Student: The target, a 4Fe-4S ferredoxin-type domain-containing protein from Terrisporobacter sp., has a single tryptophan, and it sits in the binding site.

Target sequence: MINNKELTYEDELKIEKIRKDLSGNFCRRCEYCLPCPKSINIPQNFLLEGYYTRYNLKEWALERYESLGDAKASKCIECGICEEKCPYNLPIRSMLKNVCEKLENR

Starting minibinder, 84 residues: QSLMEILFEFANSKDPKERLRLIRKIYREHIKDASPEEVADEIEKEGKKFKEDELFEMMDLIKNLLGDRISIKEMARILKRVLQ

What surrounds that tryptophan?

Tutor: Target W60 lies near Y51, Y55 and L57, facing binder helices 4 and 5. Binder helix 2 meets target L7, I15 and R19. All structures and binding effects here are computed predictions, with no experimental measurements behind them.

Student: Suppose the binder carries A11M and R28Y. Does it become a poorer binder?

Tutor: Yes, a poorer one is predicted. A11 only grazes target R29, while binder R28 lies against target K5 and L7. With both mutations, no reliable binding arrangement emerges. Added bulk may be responsible, but I cannot tell at which position. The starting design remains the parent sequence, the best so far.

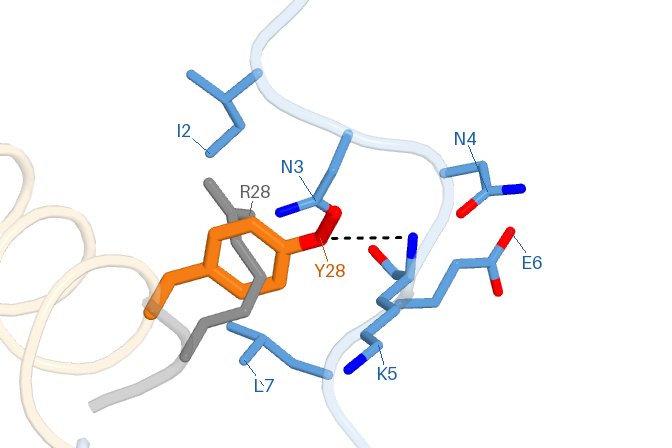
R28Y near target K5, E6 and L7, with the old side chain gray, the new one orange and target residues blue. Dashes in these pictures mark polar contacts in a single prediction; a bond that most other predictions lack is treated as absent in the text.

Student: Would R19Q hurt how the binder sticks?

Tutor: No, likely no real effect. Binder R19, in helix 2, sits near the similarly positive target R28. Glutamine removes that charge but only brushes target R28 and Y88, and binder S13 gains a backbone hydrogen bond to that arginine. These changes apparently count for little, and the mutation is not kept.

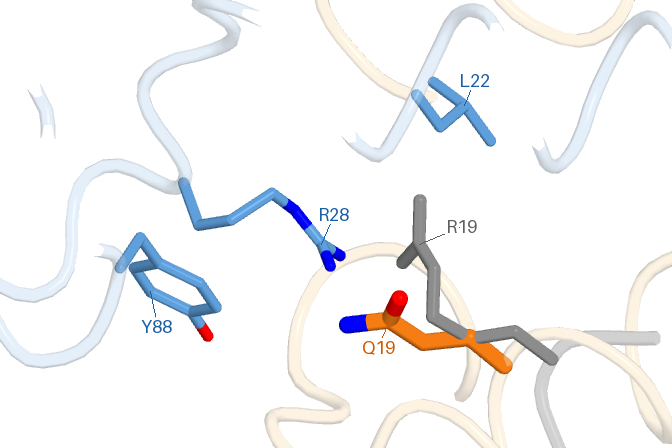
R19Q with target L22, R28 and Y88.

Student: After L79T and L83K, does the binder attach better?

Tutor: No, it is predicted to attach far less well. In helix 5, L79 rests against target Y51 and Y55, and L83 against target W60. The variant has no dependable placement, perhaps because a small polar residue and a charged one cover aromatic rings poorly. Both leucines stay.

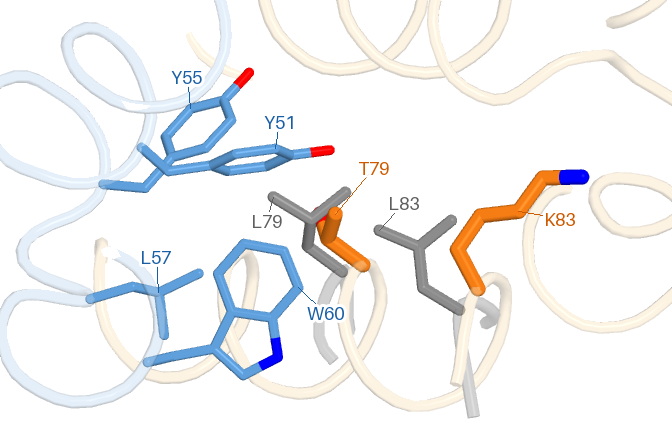
L79T and L83K with target Y51, Y55, L57 and W60.

Student: Is the E52Y variant a poorer binder than the parent sequence?

Tutor: No, it is predicted to be better. E52, in helix 4, touches target L47, hydrogen-bonds to Y51 and forms a salt bridge with R64. Tyrosine gives up the salt bridge but contacts target Q44, L47, L48, Y51, W60 and R64, with a hydrogen bond to Q44. Filling this largely hydrophobic pocket seems worth more than the charge pair. This becomes the parent sequence.

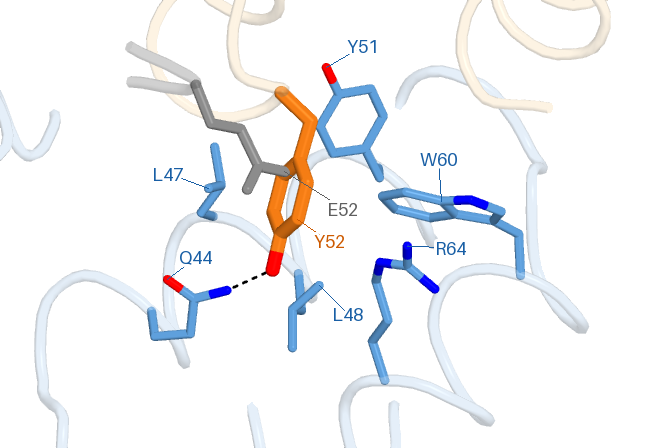
E52Y among target Q44, L47, L48, Y51, W60 and R64.

Student: Suppose L65H is present. Does binding weaken?

Tutor: Yes, the predicted loss is large. L65, in helix 4, leans on target I18, and with histidine the model finds no convincing complex. A polar ring probably replaces this aliphatic contact badly, so leucine remains.

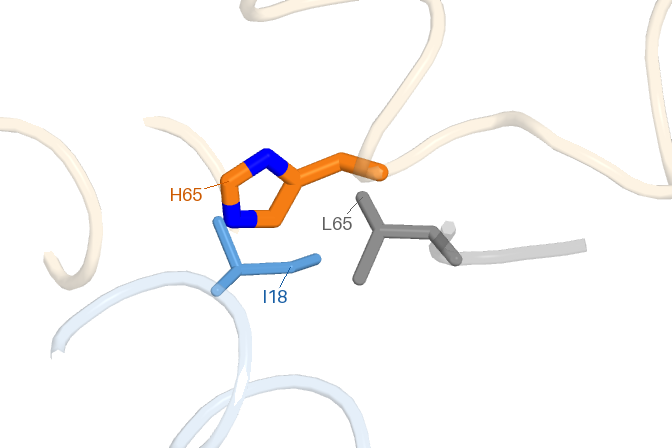
L65H beside target I18.

Student: Would D33E hurt?

Tutor: No, little change is expected. Loop residue D33 just reaches target K5, and glutamate just reaches target N4. The charge is conserved and the position peripheral, which may explain the indifference. The parent sequence stands.

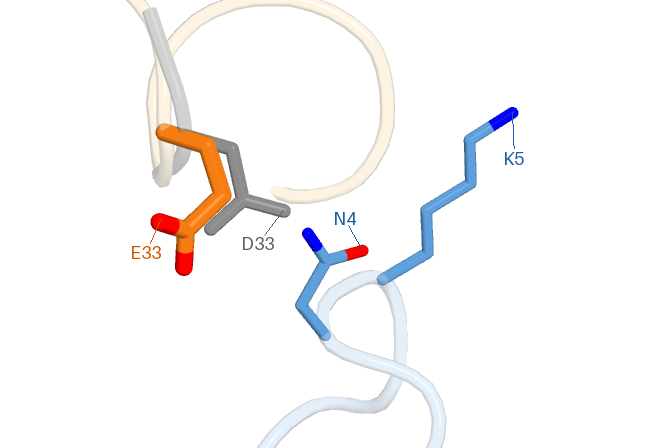
D33E near target N4 and K5.

Student: Does the binder attach better with D53M and L83Q?

Tutor: No, much less well in the prediction. D53, in helix 4, forms a salt bridge with target R29 and touches L47, while binder L83 covers target Y51 and W60. The variant cannot be placed with confidence. Losing either the charge pair or the nonpolar cover could explain it, and neither mutation is kept.

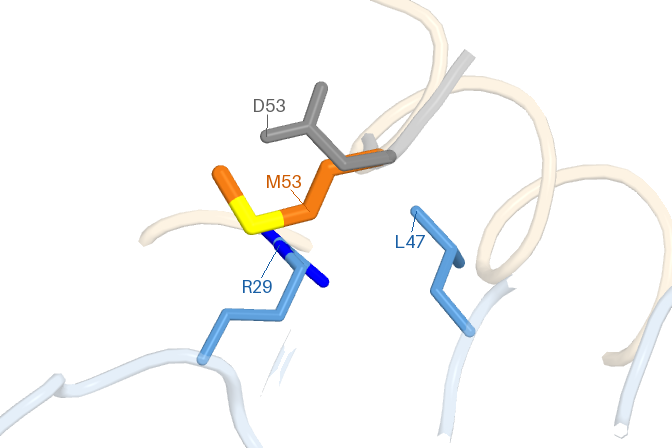
D53M with target R29 and L47, the variant overlaid on the earlier design's pose.

Student: Is the variant with E57G and I72R a poorer binder?

Tutor: Yes, it is predicted to be poorer. E57 touches target F26 and pairs with R29, whereas glycine holds no steady contact and tends to loosen helices. I72, in helix 5, meets target R54 and Y55, but arginine retains only R54, bringing like charges together. Either could cost binding, and both are dropped.

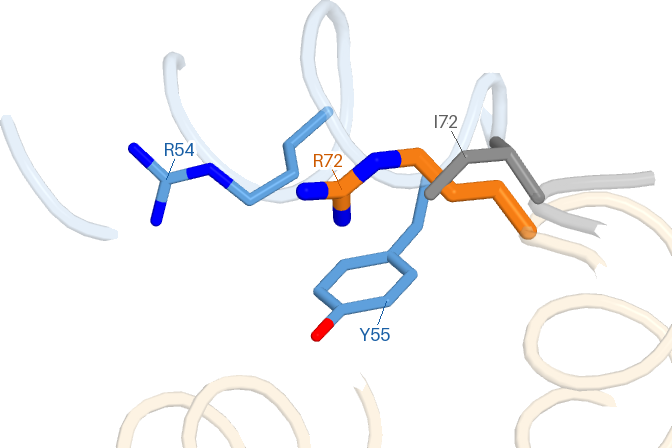
I72R beside target R54 and Y55.

Student: Suppose we have E54R and K80L. Is the binder poorer?

Tutor: Yes, far poorer by the prediction. Binder E54 lies at the fringe of target R29, and binder K80 rests on target L57. No trustworthy complex results. Reversing the charge near R29 could cause repulsion, though K80L may contribute too. The parent sequence is unchanged.

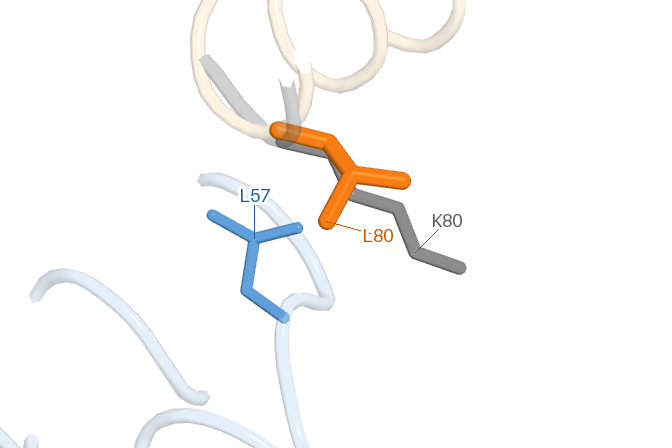
K80L near target L57, the variant overlaid on the earlier design's pose.

Student: Would F56P hurt?

Tutor: Yes, it is predicted to hurt. F56 lies across target L47, G50, Y51 and Y55. Proline still touches L47 and Y51, but the backbone hydrogen bond shifts from Y51 to Y55, and binder Y52 loses target L48 and R64. Proline lacks an amide hydrogen and may distort helix 4. It is not adopted.

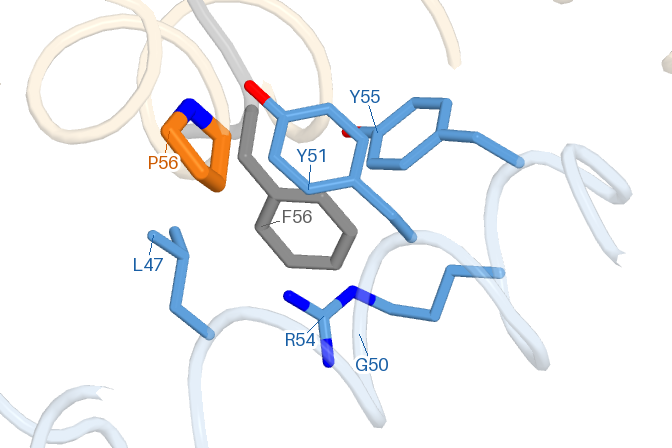
F56P with target L47, G50, Y51, R54 and Y55.

Student: With R19Q and N64H together, does the binder attach better?

Tutor: Yes, it is predicted to attach better. Q19 replaces the like-charge encounter with a hydrogen bond to target R28, which also gains a backbone hydrogen bond with binder F10 and a salt bridge with binder E57. In helix 4, N64 touches target I18, and histidine reaches L22 as well. R19Q alone made little difference earlier, so the gain may come from histidine or from the combination. Both join the parent sequence.

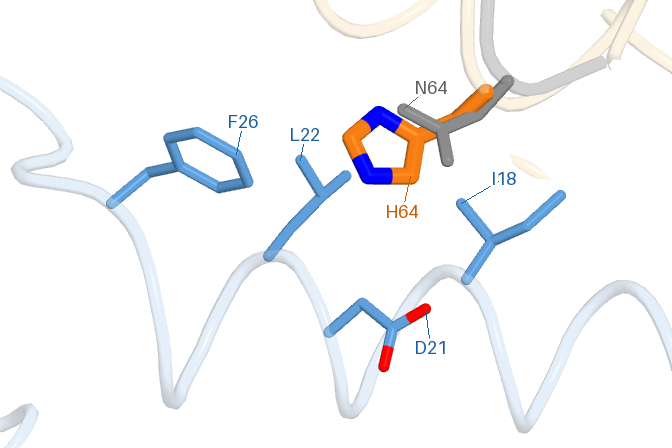
N64H with target I18, D21, L22 and F26.

Student: Is the variant with F10I and R24L a poorer binder?

Tutor: Yes, the prediction is poorer. F10, in helix 1, lies against target R28, which isoleucine hardly reaches. Binder R24 touches target L7 and I15 and forms a salt bridge with E12, while leucine keeps only I15. Binder Q19 also loses its hydrogen bond. Either mutation could be responsible, and neither is kept.

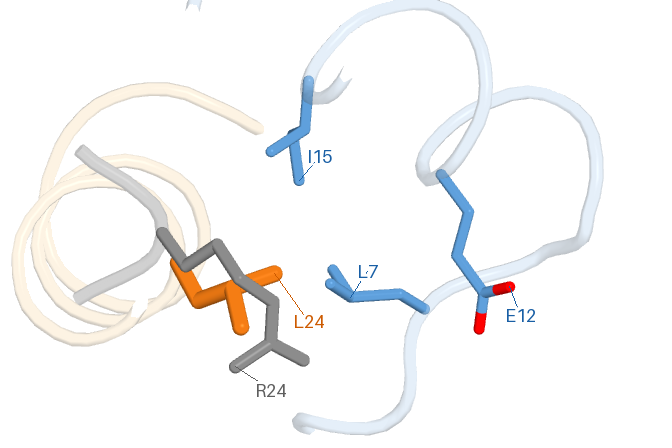
R24L with target L7, E12 and I15.

Student: Suppose I23Y and Y52F are present. Does binding suffer?

Tutor: Yes, a large loss is predicted. Binder Y23 makes fuller contact than isoleucine with target I18, R19 and L22, yet binder R24 loses target I15 and binder H64 loses target I18, suggesting crowding. F52, lacking the hydroxyl, loses the hydrogen bond to target Q44 and the side-chain contacts with L48 and Y51. The two effects cannot be separated, and the parent sequence stays.

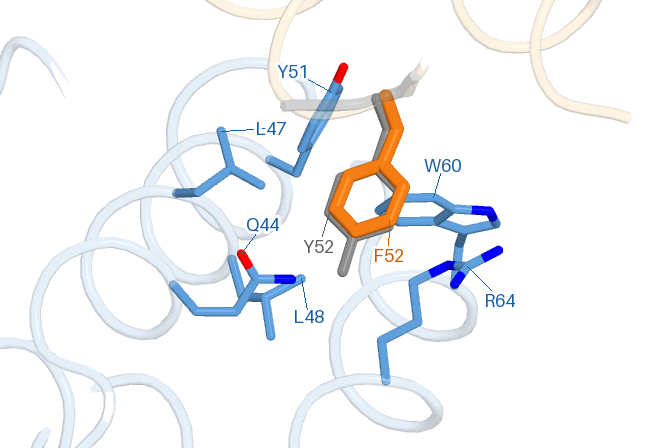
Y52F among target Q44, L47, L48, Y51, W60 and R64.

Student: Would Y52H hurt?

Tutor: Yes, it is expected to. Of tyrosine's broad set of contacts, histidine keeps just target W60 and the backbone hydrogen bond to Y51. The smaller ring seems unable to fill the pocket or reach target Q44, so tyrosine stays.

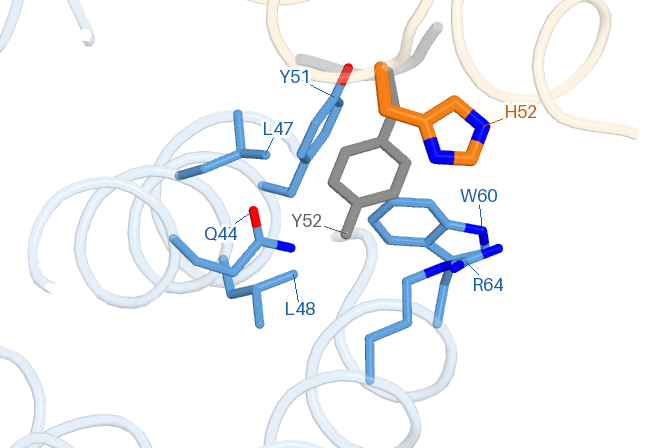
Y52H among target Q44, L47, L48, Y51, W60 and R64.

Student: Does the binder attach better after A11L and L79E?

Tutor: No, predicted attachment is far weaker. A11 makes a backbone hydrogen bond to target R29, and binder L79 covers target Y51 and Y55. The variant finds no credible docking arrangement. Leucine may crowd the first site, or glutamate may be costly to bury against the rings. Both are discarded.

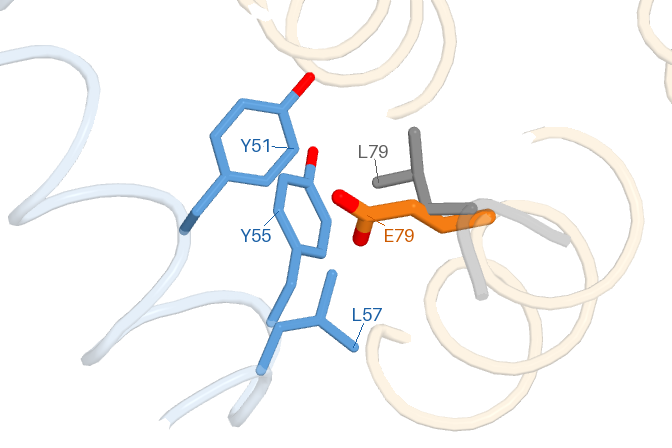
L79E with target Y51, Y55 and L57, the variant overlaid on the earlier design's pose.

Student: Is the variant with F56I and A76S a poorer binder?

Tutor: No, it is predicted to be better. I56 preserves phenylalanine's contacts with target L47, G50, Y51 and Y55, losing R54. S76, in helix 5, keeps alanine's contact with target Y55 and adds a hydrogen bond to its backbone. Binder D60 also gains hydrogen bonds to Y55. A closer fit around that tyrosine may explain the gain, though neither mutation is isolated. Both are carried forward.

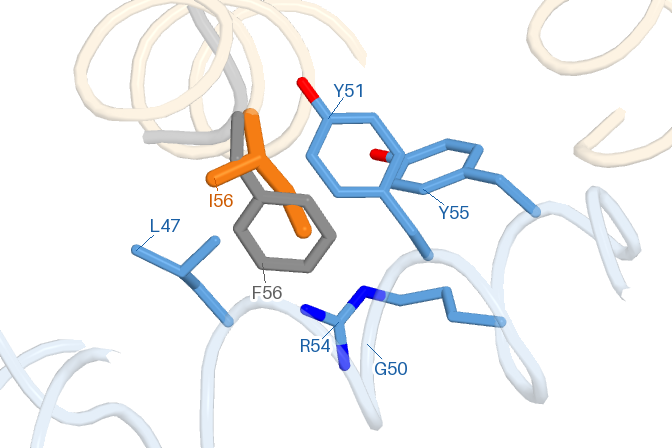
F56I with target L47, G50, Y51, R54 and Y55.

Student: Which design is best overall?

Tutor: That last one, carrying R19Q, E52Y, F56I, N64H and A76S. It has a confidently modelled interface and is predicted to bind far better than the start.

Final sequence: QSLMEILFEFANSKDPKEQLRLIRKIYREHIKDASPEEVADEIEKEGKKFKYDELIEMMDLIKHLLGDRISIKEMSRILKRVLQ

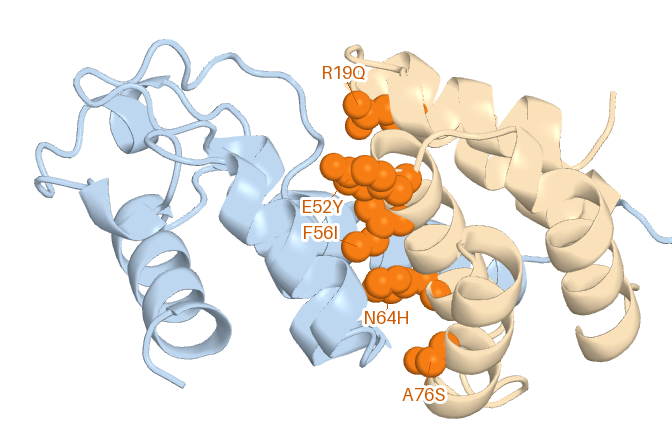
The final complex, with the target pale blue, the binder pale orange and side chains that differ from the start as orange spheres.

Student: So what does this target want from a binder?

Tutor: The predictions favor covering target L47, Y51, Y55 and W60 with nonpolar side chains, such as isoleucine at binder position 56 and leucines at 79 and 83. Single mutations give the clearest support to tyrosine at 52, reaching target Q44, and leucine at 65, against target I18.

Paired mutations suggest the rest. The favored binder has serine at 76 by target Y55, histidine at 64 by target I18, and F10, Q19, D53 and E57 around target R28 and R29. It also keeps R24 opposite target E12.

The predictions argue against proline at 56 and histidine at 52 or 65. More tentatively, they disfavor bulk at 11 or 23, polar residues at 79 or 83, and added positive charge near target R29 or R54.